Designing a minibinder against glutamate racemase

The starting design is a 72-residue minibinder with three helices, set against a largely helical patch on glutamate racemase from Bacteroidota. Its structures and every effect on binding below are computed, so they are plausible guesses rather than measurements.

Target sequence: MAELYFNDHAPIGVIDSGIGGLTVANAIRDLLPNEAIYYFGDTAHLPYGDKSAASVRYYTARITDLLVKKGCKCVVIACNTASSFAAKTAEEIADGVKVIDVVTPVIEHIIQYLSNKKIGIIGTKGTIESRIYPRRLKLEGKNIDVKSMATPLLASMVEEGFFKNKISKAVINQYLSSHHLSGIEALVLACTHYPLIKPEISSYYNAQNIDVEVVDNASLTAKAVRNYLEISGLLNSGIQKPDHFMVSDYTKSFEVSTQIFFGEKVSLEEVRIWD

Starting binder: MSEEEEEEERIKELGREAFEALYEFEKGEITEEEADEVVDEVFEELAEEFGMTDEDEMFYALYKRFIRSEDQ

Predicted complex (target, then binder):
């Protein structure tokens, strides 16, 4: 820390495989409105879930290098796949710049606040089948009961902007009523798409008169960023730099989709680092 | 050349093999499976020659010595 000085005006870097990680960027903006965000979505390599660990490490390392060279004071890995395969690699590449992934804040929240509760985790098939959450909890020496269930239709619905209607609520209710989630006291939303349907999920449990705490990875990651910047004295105290949204392969469709994930349409700059 | 310089050059050459395979995959010249096989072989050589056991450590060693040296 004393050997590495970061300007508190410096931006927060955010890495994702596409544009869905803008839900994490939006959670950071909501919690820390004085901080500038430099977002990089590696749309040229979508989807990371289909790539080898070697490829994901390489992509994440190059994007981490880029954001560190652009002066980011910390780097957030908003992608679950990159967090699973490349978070440690990114930490090493970052040369003392803090790296915060989307898995670790969830693990920490479970240990600190939910250790005596029955916990459900929903996410993509790849995230659930990786067993990243039970493995990480076991490594922490915790005997915490975690029930996991893949919810692939939810990610697709959100990607298409299809939610807040009777049909989307029926799909959500069908998943949440599964015996896999019987008796849970907390539900973790382990997908960057699912914060957008958190109100509908909470409404299901409220309507059933069931007391379930619904927690999303985007809000927990934003809190982890805030905690780091507070402890390190790196909260921006000056003039905010403008946000910067980059992708490796631009399409108009990606730019239009920023409305869904960031809550407003933003301009995407193509940055060709893969040529 | 000192023993340390020989080790650095050996790790750099292993990095060249791994990252050139990944680049060839990106260009469509080889399959992902073929590139992965090269990377796995490089990791095995790092483990045998240098005693490395952690794939993130191996990746960083290769990246630092090849990718970053080529940026100079």
């Amino acid at each position: 820390m004393a050997e590495l000085y970061f300007n508190d005006h410096a931006p927060i870097g955010v890495i994702d495989s596409g544009i869905g990680g803008l839900t994490v960027a939006n959670a950071i903006r909501d919690l820390l409105p004085n901080e500038a965000i430099y977002y990089f979505g590696d749309t040229a390599h979508l989807p990371y879930g289909d790539k080898s660990a070697a490829s994901v490490r390489y992509y994440t390392a190059r994007i981490t290098d880029l954001l560190v060279k652009k002066g980011c004071k910390c780097v957030v890995i908003a992608c679950n796949t990159a967090s699973s395969f490349a978070a440690k690699t990114a930490e090493e590449i970052a040369d003392g710049v803090k790296v915060i992934d989307v898995v670790t804040p969830v693990i920490e929240h479970i240990i600190q606040y939910l250790s005596n509760k029955k916990i459900g985790i929903i996410g993509t098939k790849g995230t659930i089948e990786s067993r990243i959450y039970p493995r990480r909890l076991k490594l922490e020496g915790k005997n915490i009961d975690v029930k996991s269930m893949a919810t692939p239709l939810l990610a697709s619905m959100v990607e298409e902007g299809f939610f807040k209607n009777k049909i989307s609520k029926a799909v959500i209710n069908q998943y949440l009523s599964s015996h896999h989630l019987s008796g849970i006291e907390a539900l973790v939303l382990a997908c960057t798409h699912y914060p957008l349907i958190k109100p509908e999920i909470s409404s299901y449990y409220n309507a059933q008169n069931i007391d379930v705490e619904v927690v999303d990875n985007a809000s927990l990651t934003a809190k982890a960023v805030r905690n780091y910047l507070e402890i390190s004295g790196l909260l921006n105290s000056g003039i905010q730099k403008p946000d910067h949204f980059m992708v490796s392969d631009y399409t108009k469709s990606f730019e239009v989709s920023t409305q869904i994930f960031f809550g407003e349409k933003v301009s995407l700059e193509e940055v060709r680092i893969w040529d | 050349m000192s023993e340390e310089e020989e080790e650095e050059e050996r790790i750099k050459e292993l990095g060249r093999e791994a990252f050139e395979a990944l680049y060839e995959f990106e260009k469509g010249e080889i399959t992902e499976e073929e590139a992965d096989e090269v990377v796995d072989e490089v990791f095995e050589e790092l483990a045998e020659e240098f005693g490395m056991t952690d794939e993130d450590e191996m990746f960083y060693a290769l990246y630092k010595r090849f990718i970053r040296s080529e940026d100079q």

Binder helix 1 lays F19 and L22 against target Y58, while its E26 hydrogen bonds to target H45 and Y59. From helix 2, E32 and D36 hydrogen bond to target S52, and V39 rests against target A54. Helix 3 runs along target R57 through D65 and K88 through I93, presenting the acids E55 and D56, the aromatic residues F59, Y60 and Y63, and the basic R68. Each step makes substitutions in the template, meaning the best design so far, and is judged against it.

Step 1. What happens with E57H, in binder helix 3? Prediction: the variant binds better. The original glutamate has no lasting contact with the target, whereas the histidine just reaches target E92. So faint a contact explains little, but removing a negative charge near a target acid may be what helps. H57 joins the template.

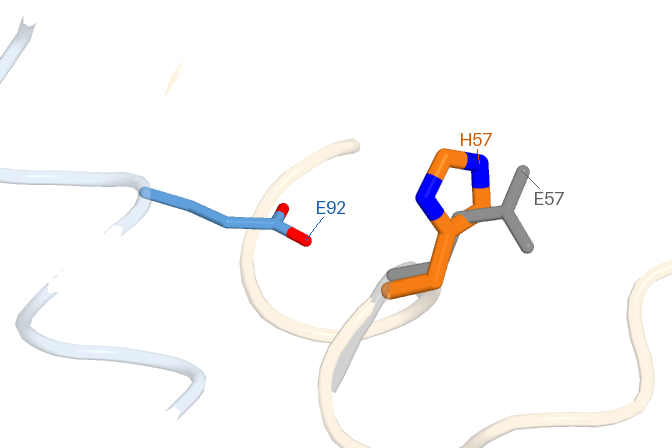
Binder substitution E57H beside target E92, with the old side chain in gray, the new one in orange and target residues in blue. These views use one predicted model apiece and draw its polar contacts as dashes; the text follows the consensus of the predictions, so the two can differ.

Step 2. How does the binder respond to F43W in helix 2, together with F59M and Y63H in helix 3? Prediction: binding is greatly impaired. No reliable placement emerges, so only the old contacts can guide us. Binder F43 grazes target R57, and F59 lies against target R57, Y58, A61 and T89. Binder Y63 covers target A61, R62 and I93 and hydrogen bonds to D65. A shorter histidine may fail to span that surface, or tryptophan may crowd the binder's helices, but no single substitution can be blamed. The template stays as it is.

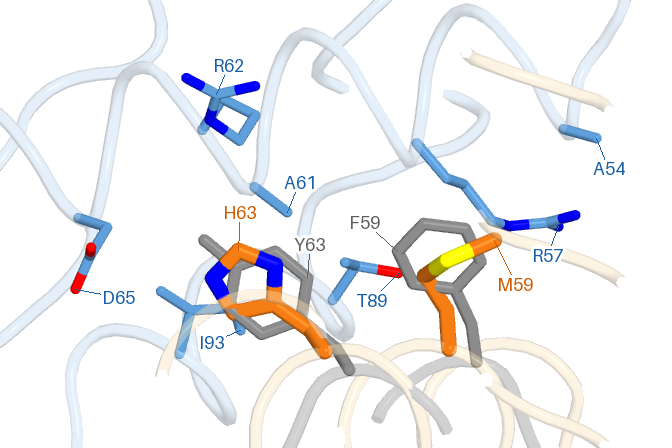
Binder Y63H and F59M among target A54, R57, A61, R62, D65, T89 and I93.

Step 3. What about pairing D56Q with F59M, both in helix 3? Prediction: this pair binds better. Binder D56 forms a salt bridge with target R57 and a hydrogen bond to T89. Glutamine gives up the salt bridge, still touches R57, and hydrogen bonds to the target backbone from A86 through T89. Its longer reach and its amide, which both donates and accepts hydrogen bonds, plausibly suit that stretch. Binder M59 keeps target R57, Y58 and T89, trading A61 for A54. The credit cannot be divided, although methionine is evidently acceptable here. Both substitutions are carried forward.

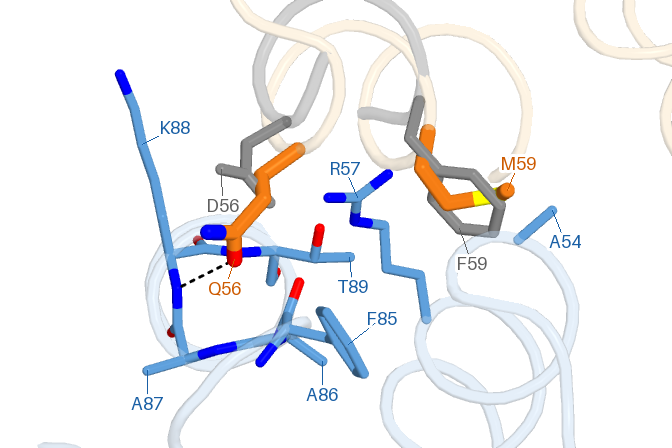
Binder D56Q and F59M with target A54, R57 and the stretch from F85 to T89.

Step 4. What does Y60K do in helix 3? Prediction: the variant binds much worse. In the template, the tyrosine ring rests against target E92 and I93. Lysine could in principle pair with E92, yet the variant finds no convincing position on the target. The likely lesson is that a broad ring over this surface is worth more than a possible charge pair. Y60 is retained.

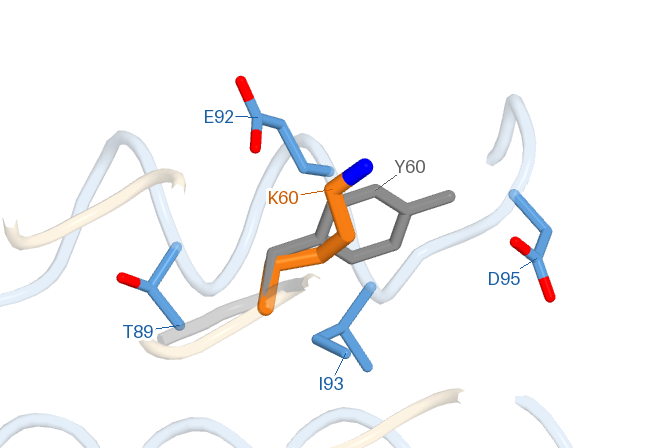
Binder Y60K near target T89, E92, I93 and D95.

Step 5. And L62A, a little further along helix 3? Prediction: it sharply impairs binding. Binder L62 has no persistent contact with the target, and the alanine variant cannot be placed with confidence, so the contacts do not explain the result. Perhaps leucine fills space between the binder's own helices and holds the binding face in shape. The template keeps it.

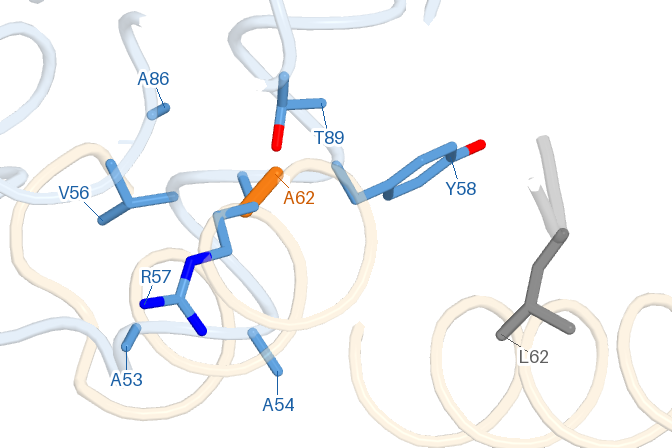
Binder L62A, laid onto the template's pose, with target A53, A54, V56, R57, Y58, A86 and T89.

Step 6. What follows from Q56Y, M59Q and D71P, all in helix 3? Prediction: far weaker binding. The variant's position on the target is unresolved. Tyrosine replaces the amide that bonds to the target backbone at A86 through T89, and glutamine puts a polar group where methionine meets target Y58. Proline removes the salt bridge from binder D71 to target K69, along with a like-charge approach to target D65, and may disturb the end of the helix. Any of these could contribute, and none is kept.

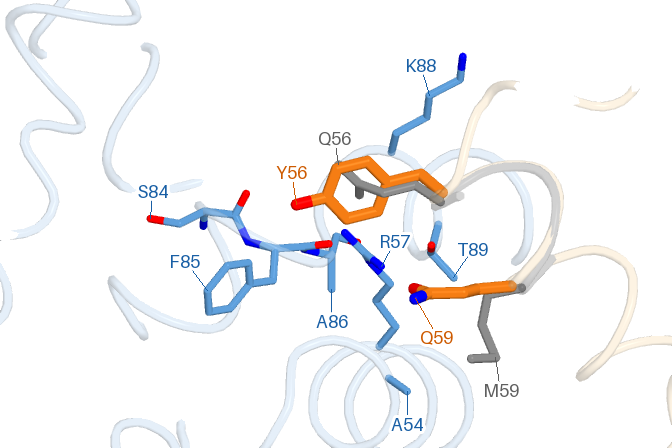
Binder Q56Y and M59Q, laid onto the template's pose, with target A54, R57, S84, F85, A86, K88 and T89.

Step 7. Does the charge reversal E41R in helix 2 make a difference? Prediction: binding is essentially unchanged. Neither glutamate nor arginine keeps a contact with the target, which fits a position outside the interface. Binder Q56 picks up a hydrogen bond to the backbone of target F85, with no evident benefit. The template retains E41.

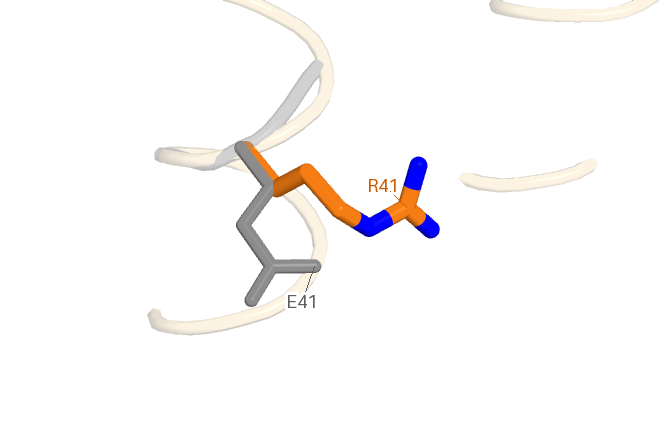
Binder E41R, with no target residue near enough to be drawn.

Step 8. How does the design fare with F19Y and L22I in helix 1, plus Q56N in helix 3? Prediction: it binds far worse. These substitutions look conservative, yet no dependable complex results. Binder F19 and L22 both lean on target Y58, where an added hydroxyl or a branch closer to the backbone could spoil the fit. Asparagine keeps the amide at binder position 56 but is a carbon shorter, and may fall short of the target backbone. The causes cannot be separated, and the template stands.

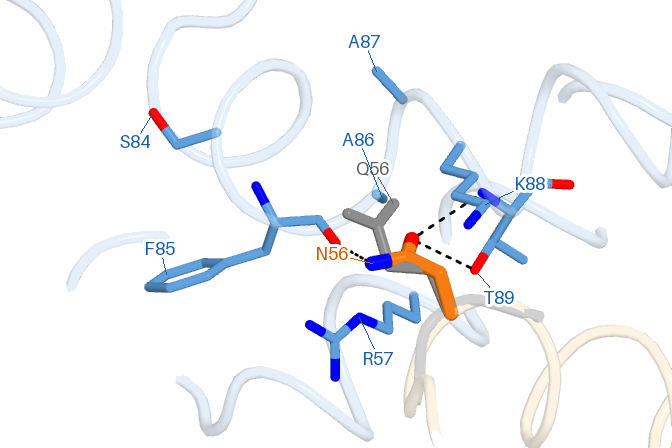
Binder Q56N with target R57 and the stretch from S84 to T89.

Step 9. What is the effect of E4Q in helix 1, E45K in helix 2 and E55P in helix 3? Prediction: together they improve binding. Binder positions 4 and 45 have no regular contact with the target before or after. Binder E55 gives up its salt bridge to target R57, which proline only brushes, so the contacts do not account for the gain. Proline is often comfortable at the start of a helix and may steady this one, and all three substitutions make a very acidic binder less negative. All three enter the template.

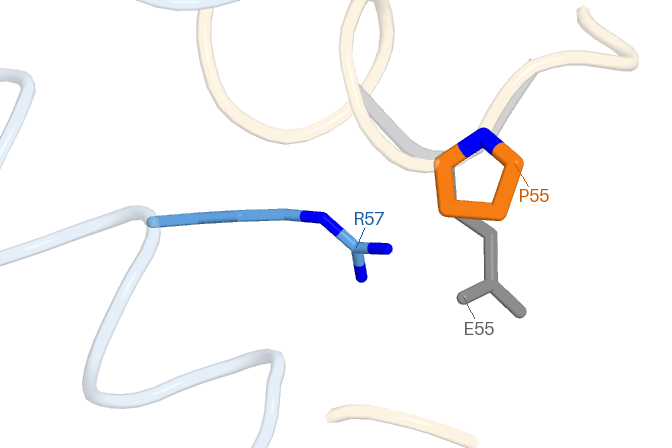
Binder E55P next to target R57.

Step 10. What comes of A18Q, L22F and F25M, all in helix 1? Prediction: the combination binds better. Binder position 18 stays clear of the target. L22 touches only target Y58, while the larger phenylalanine also reaches A54. F25 skims target S55 and Y59, whereas the flexible methionine settles against Y59. Elsewhere, binder E32 gains a hydrogen bond to target S55, and binder E26, M59 and Y63 lose close contact with target Y59, A54 and Y58, respectively. A better nonpolar fit around the target's tyrosines is a reasonable reading, though no substitution is isolated. The template takes all three.

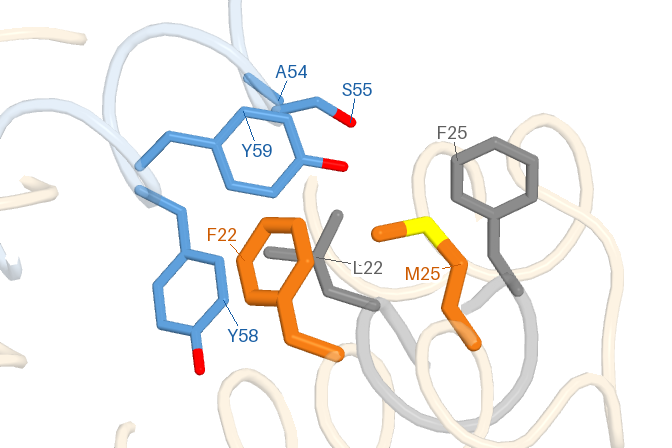
Binder L22F and F25M with target A54, S55, Y58 and Y59.

Step 11. Where do Q56V and Y60N, in helix 3, leave the design? Prediction: it binds much worse. Valine still touches target R57 and K88, but its side chain cannot hydrogen bond, and the bonds to the target backbone disappear. Asparagine hydrogen bonds to target T89 and E92 but loses the tyrosine's contact with I93. Binder M25 and E32 also lose contacts. The new polar bonds apparently do not repay these losses, in keeping with step 4, although either substitution could be responsible. Neither is adopted.

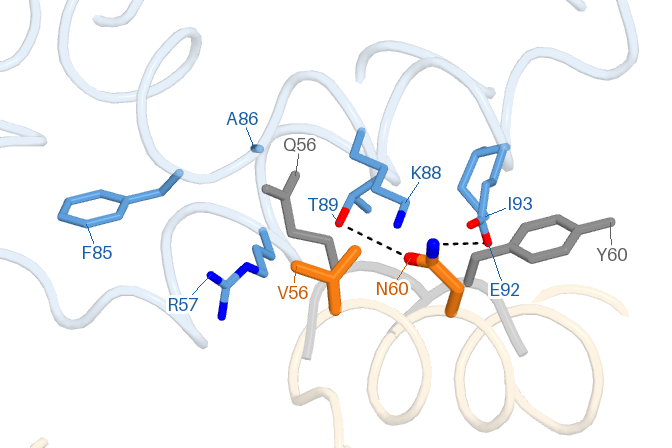
Binder Q56V and Y60N with target R57, F85, A86, K88, T89, E92 and I93.

Step 12. What if Y23W in helix 1 accompanies M59Y and R68K in helix 3? Prediction: binding suffers greatly. Either ring at binder position 23 only grazes target Y58. Y59 on the binder keeps the methionine's partners and adds target A61, much like the original phenylalanine. Binder R68 forms a salt bridge with target D65 and a hydrogen bond to the backbone of I93, and lysine exchanges both for a salt bridge with target D95. Losing arginine's ability to bridge two sites may matter, but binder E26, E32 and H57 also lose contacts, and the cause remains uncertain. The template is unaltered.

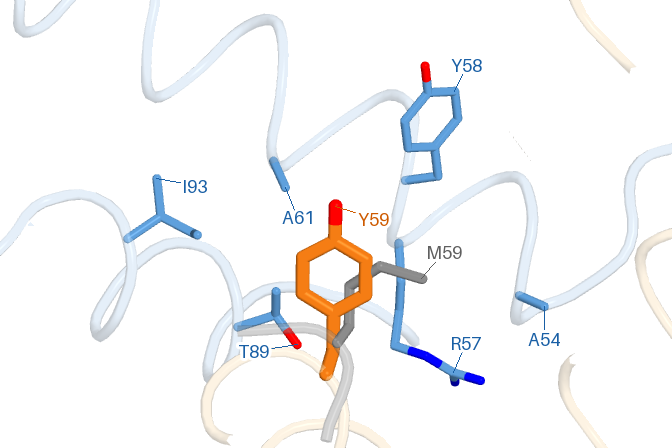
Binder M59Y with target A54, R57, Y58, A61, T89 and I93.

Step 13. How do F22L in helix 1 and R68N in helix 3 play out? Prediction: a large loss of binding. Leucine keeps target Y58 but lets go of A54, and binder E26 replaces M25 against target Y59. Short, neutral asparagine hardly reaches target D65 and K69, giving up both the salt bridge and the backbone hydrogen bond. Since leucine served in earlier templates and step 12 also removed the arginine, suspicion falls on R68N, though it is never tried alone. F22 and R68 remain.

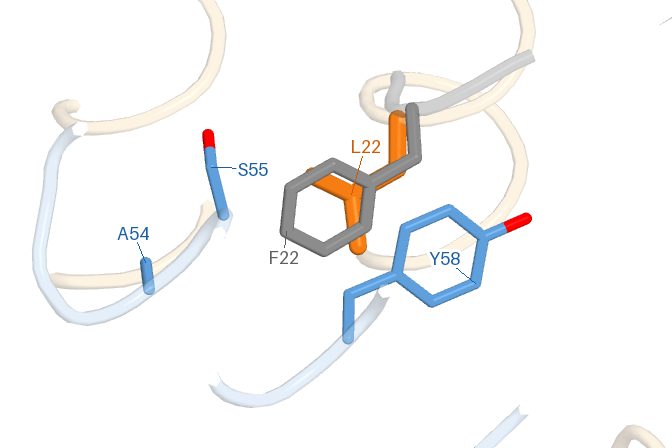
Binder F22L with target A54, S55 and Y58.

Step 14. What does E32D do in helix 2? Prediction: it impairs binding. The glutamate lies along target K51 and S52, hydrogen bonding to the backbone of S52 and to S55. Aspartate has the same charge but holds none of these contacts, and binder M25 also slips off target Y59. Reach therefore seems to matter here, beyond charge alone. The template keeps E32.

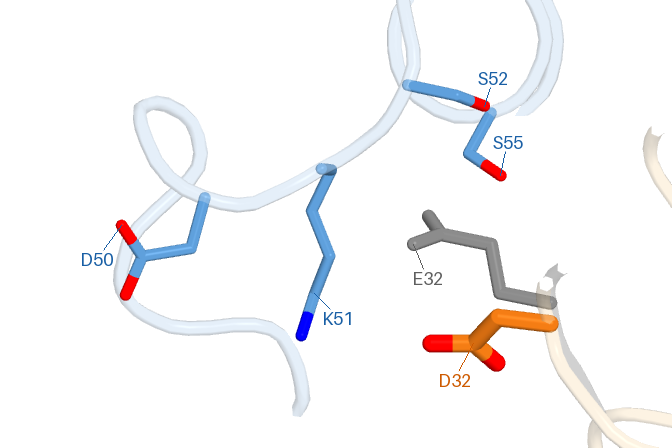
Binder E32D with target D50, K51, S52 and S55.

Step 15. What happens with F19Q in helix 1? Prediction: the variant binds far worse. Phenylalanine rests against target Y58, and glutamine both stays in touch with that residue and adds a hydrogen bond to it. The likely cost is the broad nonpolar ring, which an amide cannot replace even when it finds a partner. F19 stays.

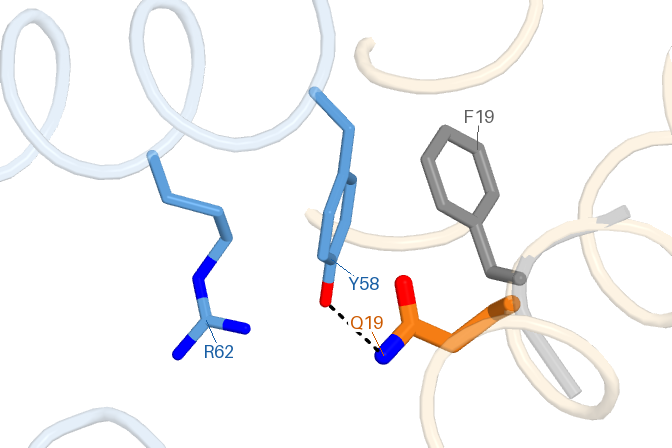
Binder F19Q with target Y58 and R62.

The best design overall is the template from step 10, carrying E4Q, A18Q, L22F, F25M, E45K, E55P, D56Q, E57H and F59M. It is predicted to bind far better than the starting design, with a confidently modelled interface in which binder H57 now hydrogen bonds to target E92.

Final binder: MSEQEEEEERIKELGREQFEAFYEMEKGEITEEEADEVVDEVFEKLAEEFGMTDPQHMMYALYKRFIRSEDQ

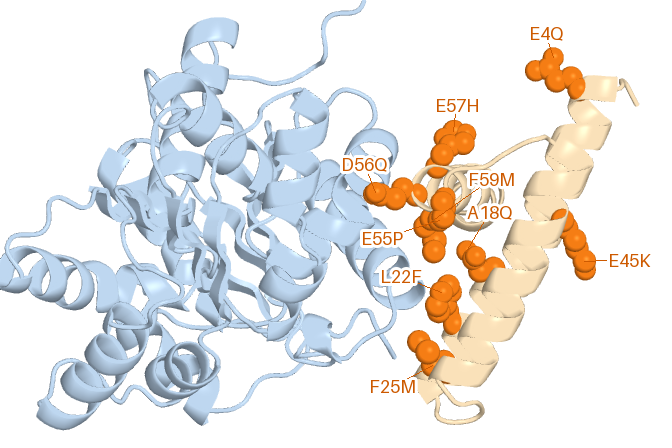
The whole final complex, with the target in pale blue, the binder in pale orange and the side chains that differ from the start as orange spheres.

What does this target want from a binder? The predictions favor nonpolar cover for target A54, Y58 and Y59, supplied by binder F19, F22 and M25, with M59 lying between target Y58 and T89. They also favor aromatic rings beside target I93, from binder Y60 and Y63. The case is clearest for F19 and Y60, since each is changed alone.

Around these nonpolar contacts, the predictions favor polar side chains with enough reach: binder E32 for target S52 and S55, Q56 for the target backbone from A86 through T89, and R68 for target D65 and the backbone of I93. The evidence for Q56 and R68 comes only from grouped substitutions. Near target E92, histidine is preferred to glutamate at binder position 57.

The predictions argue against shortening those polar side chains, trading the ring at binder position 19 or 60 for a hoped-for hydrogen bond or charge pair, and trimming binder L62, which appears to matter even without a lasting contact with the target.